Designing a minibinder against a Spiroplasma DDE-type integrase

The target is a DDE-type integrase/transposase/recombinase from an unclassified Spiroplasma, or possibly one domain of it.

Target sequence: MKPNRVWSTDVTVIKHNHTEKSNLISFIDLATRKVIAYTISDSMTTSVLIKTLLKAIATVSNKKDLKKLIIHSDQGSIYTATEYIEFCRKYKFKISYSAIATPADNAVQESFHARLKCETFYNNYNTQNKIKDIIIIKKYIEFYNTTRVSLKK

Starting minibinder: MEEEAKRKIRKLLRVYLKAYEKGGKVDYDELIKHYLKLVEDVEDEELFYKYASVFVKVLDEIEKIYYARQ

Modelled complex:
């Protein structure tokens, strides 16, 4: 599989303390397994999704690859929202949805989420400070992209 | 034309950044909607990608300022 053919997108919740949480939305290239773009936000809106997709698009050096791009997700409300679907249709990004209870298509995202949480919040560790947690997560994703995914054999 | 649209995108983002620096808030949902409205008539895909790159760079700058003020 070549880069920029299939991107997986998913959301995970990060709890900072009893009252504060963040949503991490990410795009992962299924060929490279790298997180190509992400956003950490208090809200999970279609605007946050489109912002993150724009960040992913900006990383692609050969823009002709985007004409064959498939964006894969579950059928969550943000991924089925009319504004998102119309944005993708206008710019010719194909949308693919996992079928109900189709497990394997999200394995790369699930592995990323599990590793992030295990390696930054080991044994329920967190800073209880939202901003500090977010900074740690940003640094972790840089480490993940340079160290973890380069060992894909 | 394309240079004027780039100037409008940068000007819009500078206004939002200045408001944030003076204690205001950046409404990212509204900012995204303004951006999408600004580029809605862009039919050339290569031009669209150039505008997206400029927009993302300025969004990255606003984010850096936010976390540095912490």

All structures and outcomes here are computed predictions, and none has been measured in an experiment.

Step 1. Which tag fits the predicted binding of the binder's Leu36Trp variant against the starting design: better, worse or tie? Result: Worse, by a wide margin. Leu36, in the binder's second helix, rests against the target's Ile50 and Phe87. With tryptophan there, no reliable complex emerges, probably because the large indole ring overfills a space suited to leucine. The starting design remains the running best.

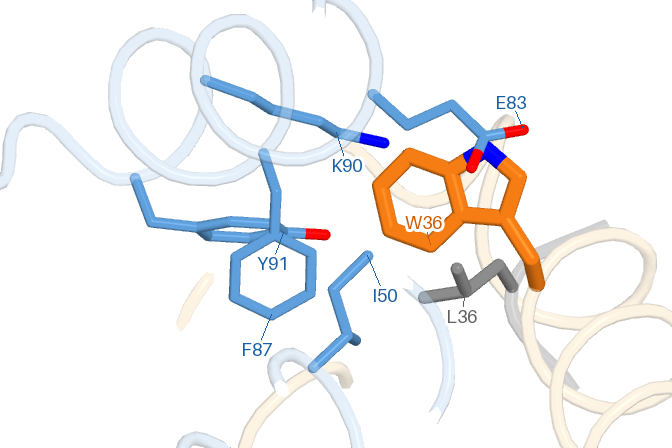
Leu36Trp is shown with the old side chain in gray, the new one in orange, and target residues Ile50, Glu83, Phe87, Lys90 and Tyr91 in blue. The close-ups each come from a single predicted structure, whose polar contacts are dashed; some don't hold up in repeat predictions, and the text doesn't count them.

Step 2. Does Asp41Gln/Tyr66Lys make the binder less effective in the prediction? Result: Yes, far less effective, and the pair is dropped. Asp41, in the loop between the binder's second and third helices, only grazes target Lys90, while Tyr66 in the third helix has no lasting partner. The variant cannot be placed on the target with confidence, which these sparse contacts do not explain.

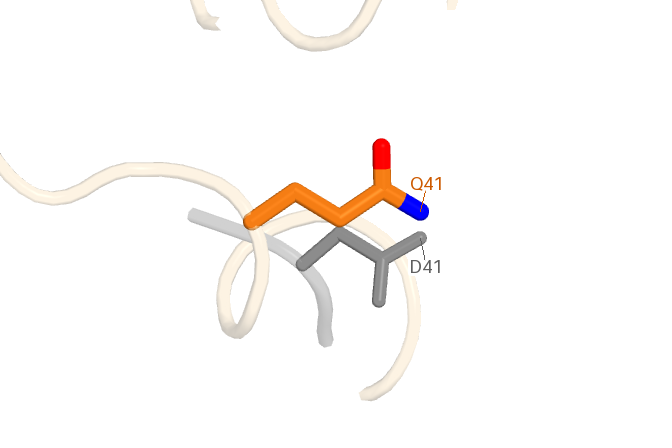
Asp41Gln is shown with no target residue near enough to draw.

Step 3. Does Val56Ile/Glu63Gln improve predicted binding? Result: No, it makes it much worse, and neither substitution is kept. In the binder's third helix, Val56 nestles against target Leu54, Lys55 and Ala58, and Glu63 forms a salt bridge with target Lys138. The variant has no dependable binding mode. Isoleucine may crowd a snug site, and glutamine removes the bridge's negative charge, but their effects cannot be separated.

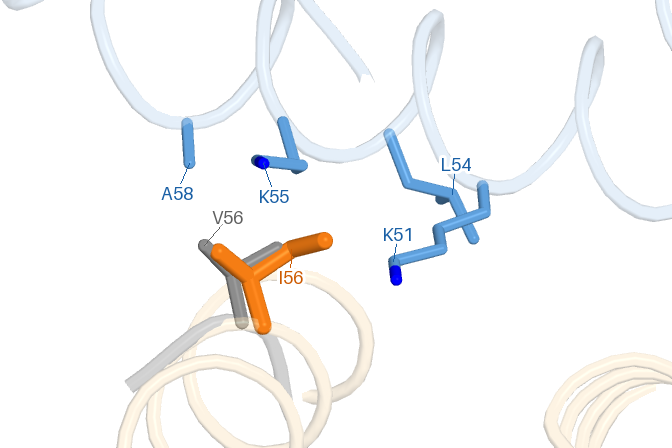
Val56Ile is shown with target Lys51, Leu54, Lys55 and Ala58.

Step 4. How would you characterise the effect of Ser53Ala? Result: Neutral; predicted binding is essentially unaltered. Serine and alanine at this third-helix position both just brush target Ala58, so the hydroxyl appears to contribute little. The running best keeps serine.

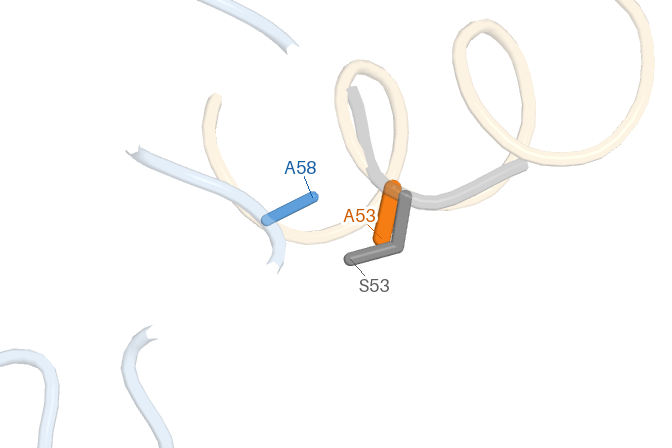
Ser53Ala is shown beside target Ala58.

Step 5. How does Asp29Glu/Tyr49Gln/Leu59Ile compare with the running best in predicted affinity? Result: It falls far short and is set aside. Asp29, in the binder's second helix, hydrogen-bonds to target Thr45 and touches Ser47. In the third helix, Tyr49 lies against target Ile57, Lys63 and Leu66, and Leu59 against target Lys51. No convincing complex forms after the change. Losing the broad aromatic surface of Tyr49 is a plausible cause, though either of the other substitutions could contribute.

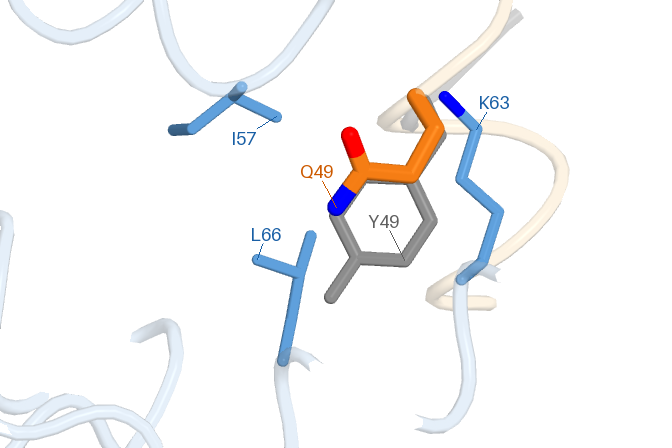
Tyr49Gln is shown with target Ile57, Lys63 and Leu66.

Step 6. Suppose you are deciding whether to order Glu43Tyr/Ser53Lys: is it expected to bind better or worse than the running best? Result: Better; predicted binding improves, and this becomes the running best. In the binder's loop, Glu43 has no stable partner, whereas Tyr43 leans on target Lys90. Lys53 makes fuller contact with target Ala58 than serine does. Nearby, binder Val42 gains backbone hydrogen bonds to target Lys90 and Tyr91, and binder Glu46 meets target Lys63. An aromatic ring suits the long hydrocarbon stem of a lysine and may help seat the loop, but the gain belongs to the pair.

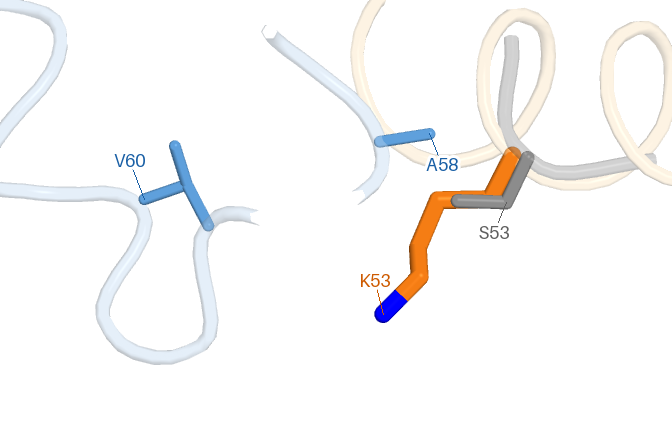
Ser53Lys is shown with target Ala58 and Val60.

Step 7. Is Val42Met/Tyr49Asp/Leu59Thr better, worse or tied in predicted binding? Result: Far worse, so the running best stands. Beforehand, Val42 ties the loop backbone to target Lys90 and Tyr91, and Leu59 touches target Lys51. Tyr49 covers target Ile57, Lys63 and Leu66 and hydrogen-bonds to the backbone of Val60. The variant finds no trustworthy placement. A short, charged aspartate seems a poor match for that largely nonpolar patch, although positions 49 and 59 change together, as in step 5.

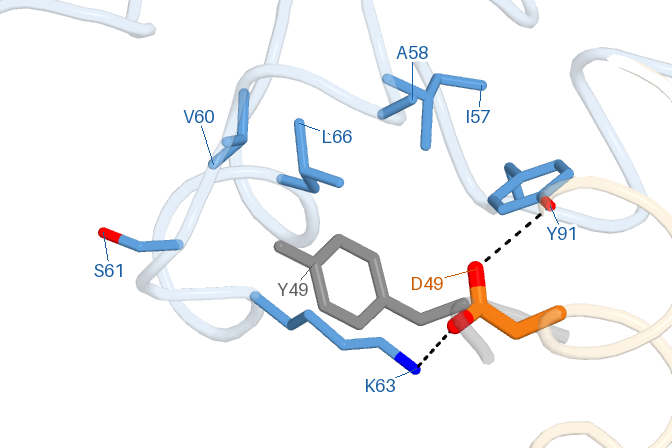
Tyr49Asp is shown among target residues including Ile57, Val60, Lys63 and Leu66.

Step 8. Does Val58His render the binder less effective? Result: No; it is predicted to bind about equally well. Neither side chain at this third-helix position holds a contact with the target, which probably explains the tolerance. Valine stays.

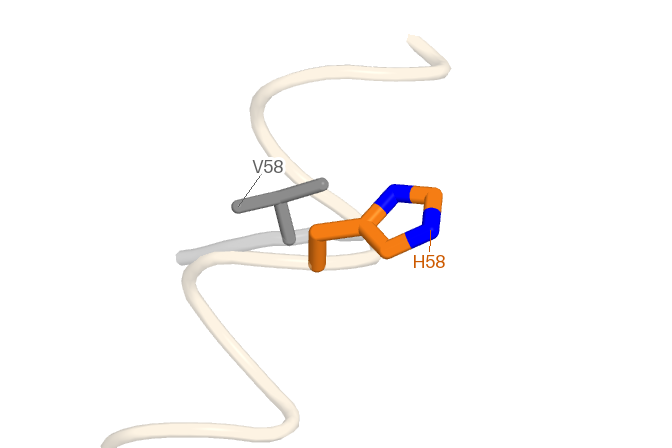
Val58His is shown with no target residue within drawing range.

Step 9. Does Ala52Asn improve predicted binding? Result: Yes, and it joins the running best. Ala52, in the third helix, scarcely reaches target Leu54. Asparagine rests against that residue and hydrogen-bonds to its backbone, suggesting that a modest amide has the right length and polarity for the gap. The gain comes although binder Glu46 and Lys53 lose their respective contacts with target Lys63 and Ala58, and binder Tyr49 loses its hydrogen bond to target Val60.

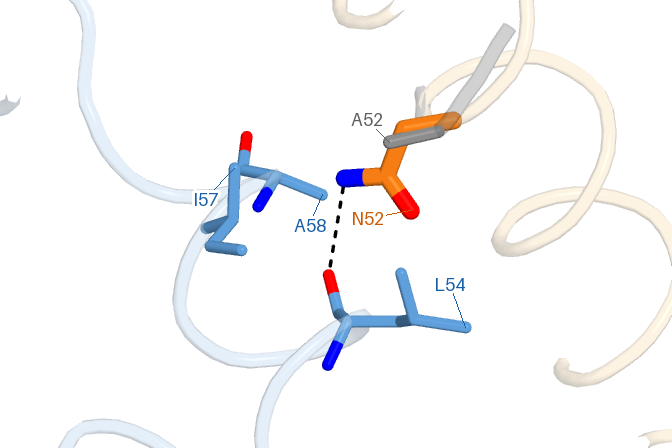
Ala52Asn is shown with target Leu54, Ile57 and Ala58.

Step 10. What effect does Tyr67Asp have? Result: Unfavourable; predicted binding suffers greatly, and tyrosine is retained. Near the end of the third helix, Tyr67 lies against target Ile134 and Lys138. Aspartate trades this packing for a salt bridge to Lys138. Binder Glu63 switches its own bridging from target Lys138 to Lys51 and Lys55, binder Tyr28 leaves target Lys51, and binder Tyr66 leaves target Ile131. The new charge pairs apparently cannot replace the aromatic packing, perhaps because water competes for exposed charges.

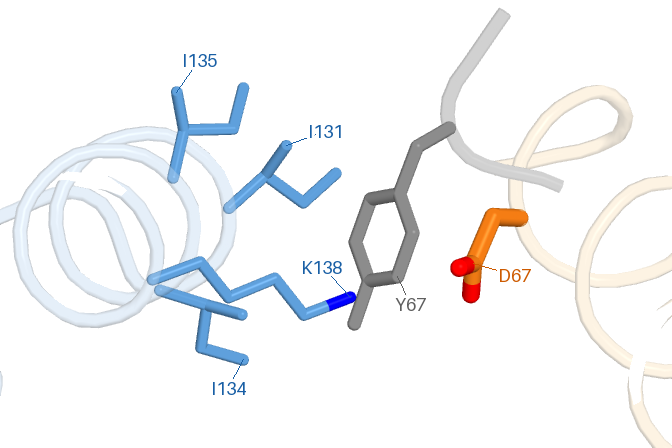
Tyr67Asp is shown with target Ile131, Ile134, Ile135 and Lys138.

Step 11. How does the computed affinity of Tyr28Phe/Glu45Val/Asn52Tyr measure up to the running best? Result: It falls well below, a large loss, and is discarded. Tyr28, in the second helix, contacts target Lys51. Glu45, early in the third, skims target Lys67 and Lys92, and Asn52 bonds to the backbone of target Leu54. The variant yields no credible complex. Position 52 accepts alanine and asparagine, so tyrosine may be too bulky, but it is not tested alone.

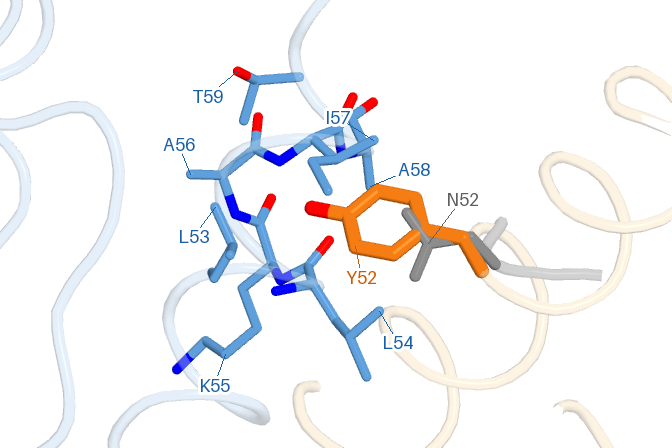
Asn52Tyr is shown with the variant laid onto the earlier design's pose, beside the target stretch from Leu53 to Thr59.

Step 12. If you ordered Ile32Val/Glu45Leu/Lys50Asp, should you expect better or worse binding than the running best? Result: Better; modelled binding improves, and all three substitutions carry forward. Where Glu45 makes only glancing contact, Leu45 settles among target Leu66, Lys67, Tyr91 and Phe93, a mostly hydrophobic group that suits leucine. Further along the third helix, Asp50 replaces an unengaged lysine and forms a salt bridge with target Lys63. In the second helix, Val32 keeps isoleucine's contact with target Lys51 but gives up Ser47. Binder Glu46 now touches target Lys63 and Lys64 and pairs with Lys67, while binder Phe48 loses target Ile57. Both packing and charge matching may help, and no single substitution can claim the gain.

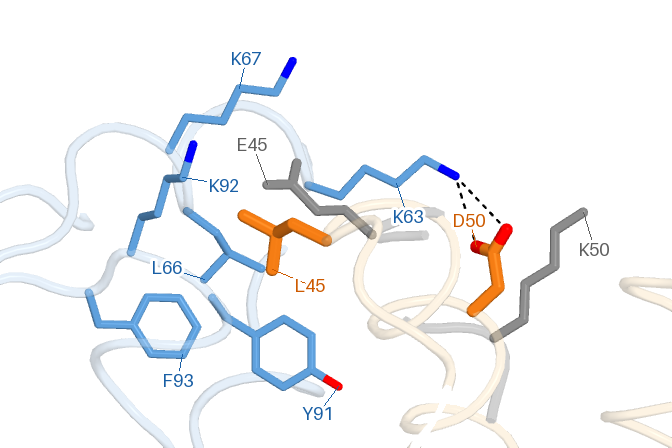
Glu45Leu/Lys50Asp is shown with target Lys63, Leu66, Lys67, Tyr91, Lys92 and Phe93.

Step 13. Would you tag Glu40Ala as better, worse or a tie? Result: Worse in predicted binding, so glutamate stays. This loop residue keeps its backbone hydrogen bond to target Lys90 as alanine, but binder Glu46 loses target Lys64 and binder Val56 loses target Leu54. The local contact does not account for the decline. Negative charge may be useful near this lysine-rich surface.

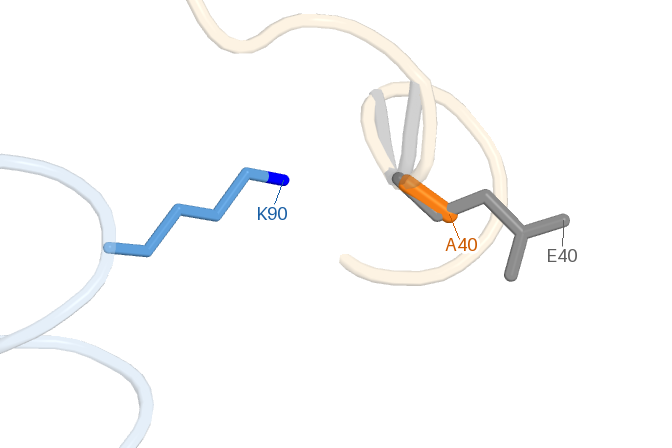
Glu40Ala is shown beside target Lys90.

Step 14. Does Glu46Asp leave the binder less effective? Result: No; predicted binding is about the same, and the running best is unchanged. In the third helix, the shorter aspartate still touches target Lys63 but loses Lys64 and the salt bridge to Lys67. Those interactions seem dispensable, at least while the position remains acidic.

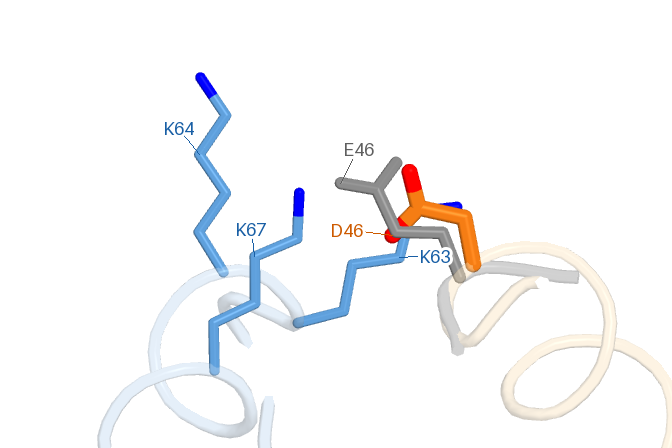
Glu46Asp is shown with target Lys63, Lys64 and Lys67.

Step 15. Does Leu45Ala/Tyr66Trp improve predicted binding? Result: No, it is roughly neutral and is not adopted. Ala45 gives up leucine's close packing and only grazes target Leu66 and Tyr91. Trp66 rests on target Ile131, which tyrosine hardly reaches, while binder Tyr67 loses target Ile134. A gain at one end of the helix may offset a loss at the other, or Leu45 may matter less than its contacts suggest.

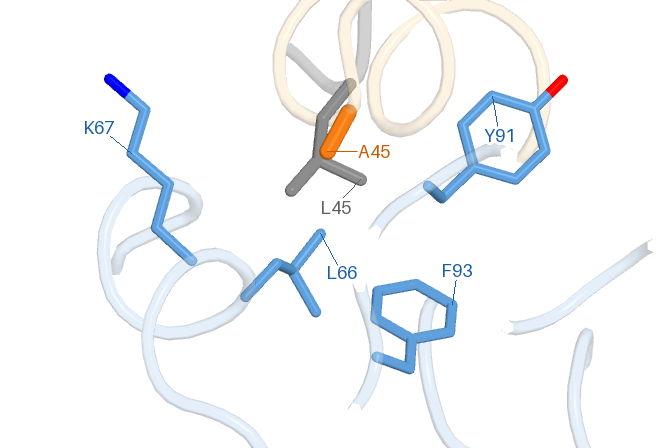
Leu45Ala is shown with target Leu66, Lys67, Tyr91 and Phe93.

Step 16. How would you describe the effect of Lys33Asp/Tyr35Asp/Phe48Met? Result: Strongly unfavourable for predicted binding, and none is kept. In the second helix, Lys33 lightly touches target Ser47 and Tyr35 covers target Leu54. Phe48, in the third, sits against target Leu54, Phe87 and Tyr91. The variant has no well-defined position on the target. Removing aromatic rings from this hydrophobic centre and placing charge beside it is a likely cause, though the individual costs are unknown.

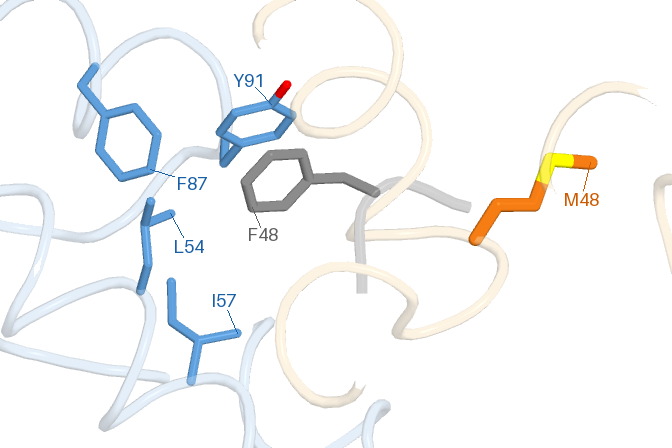
Phe48Met is shown with the variant laid onto the earlier design's pose, near target Leu54, Ile57, Phe87 and Tyr91.

Step 17. Where does Glu40Lys/Glu46Asp stand against the running best in predicted affinity? Result: Far behind, so it is dropped. Glu40 normally bonds through its backbone to target Lys90, and Glu46 meets target Lys63, Lys64 and Lys67. After the change, no reliable complex is found. Since Glu46Asp alone is neutral, suspicion falls on Glu40Lys, by itself or in combination. Repulsion from target Lys90 would fit the trend at position 40, where removing the negative charge hurts and reversing it appears to hurt more.

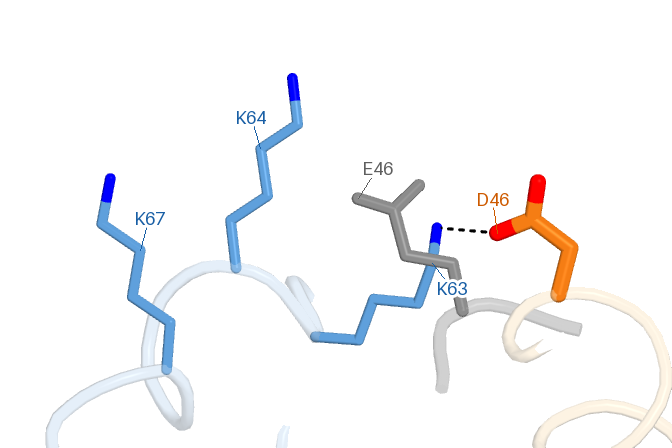
Glu46Asp is shown near target Lys63, Lys64 and Lys67.

Step 18. Before ordering Leu45His/Phe55Leu/Asp60Asn, would you expect it to bind better or worse than the running best? Result: Worse; predicted binding drops sharply, and the variant is not kept. All three sites lie in the third helix. His45 fails to hold the patch around target Leu66 and Phe93, Leu55 loses phenylalanine's contact with target Leu54, and Asn60 merely brushes target Lys55, where aspartate has no partner. Binder Val39, Glu40 and Val42 also lose their backbone hydrogen bonds to target Lys90. Weaker hydrophobic packing may let the binder shift and pull the loop away.

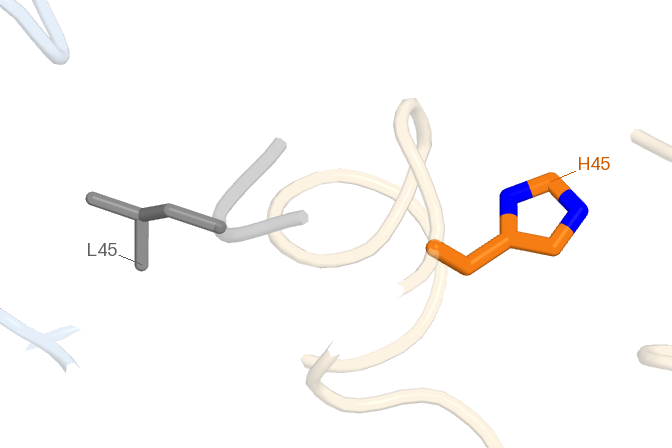
Leu45His is shown with the old binder laid onto the new pose and no target residue close enough to draw.

The overall best is the design from step 12, which carries Ile32Val/Glu43Tyr/Glu45Leu/Lys50Asp/Ala52Asn/Ser53Lys. It is predicted to bind far better than the start, and its interface is modelled with confidence.

Final sequence: MEEEAKRKIRKLLRVYLKAYEKGGKVDYDELVKHYLKLVEDVYDLELFYDYNKVFVKVLDEIEKIYYARQ

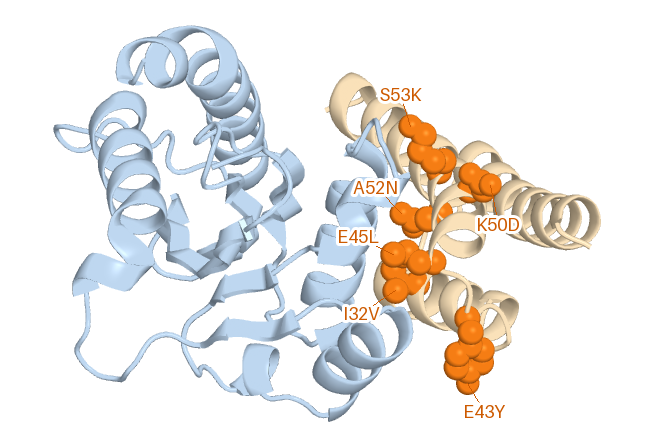
The whole final complex is shown with the target in pale blue, the binder in pale orange, and side chains that differ from the start as orange spheres.

The predictions favour a binder that covers the target's hydrophobic surface with well-fitted nonpolar and aromatic side chains. Binder Tyr35, Phe48, Phe55 and Val56 gather around target Leu54, and binder Leu36 meets target Ile50 and Phe87. Binder Tyr49 spans target Ile57 and Leu66, Leu59 rests on target Lys51, and Tyr67 reaches target Ile134 and Lys138. Of these, only Leu36 and Tyr67 are tested singly.

Around that centre, the predictions favour asparagine at binder position 52 to reach the backbone of target Leu54, and a loop whose backbone bonds to target Lys90 and Tyr91, with an acidic side chain at position 40. Binder Tyr43 and Lys53 help as a pair. Val32, Leu45 and Asp50 help as a group, adding hydrophobic contact and a charge partner for target Lys63.

The predictions disfavour tryptophan at binder position 36, alanine or probably lysine at 40, and exchanging the ring at 67 for a salt bridge. On the weaker evidence of combined substitutions, they also argue against a bulky ring at 52 and against replacing the aromatics at 35, 48, 49 and 55 with smaller or charged side chains.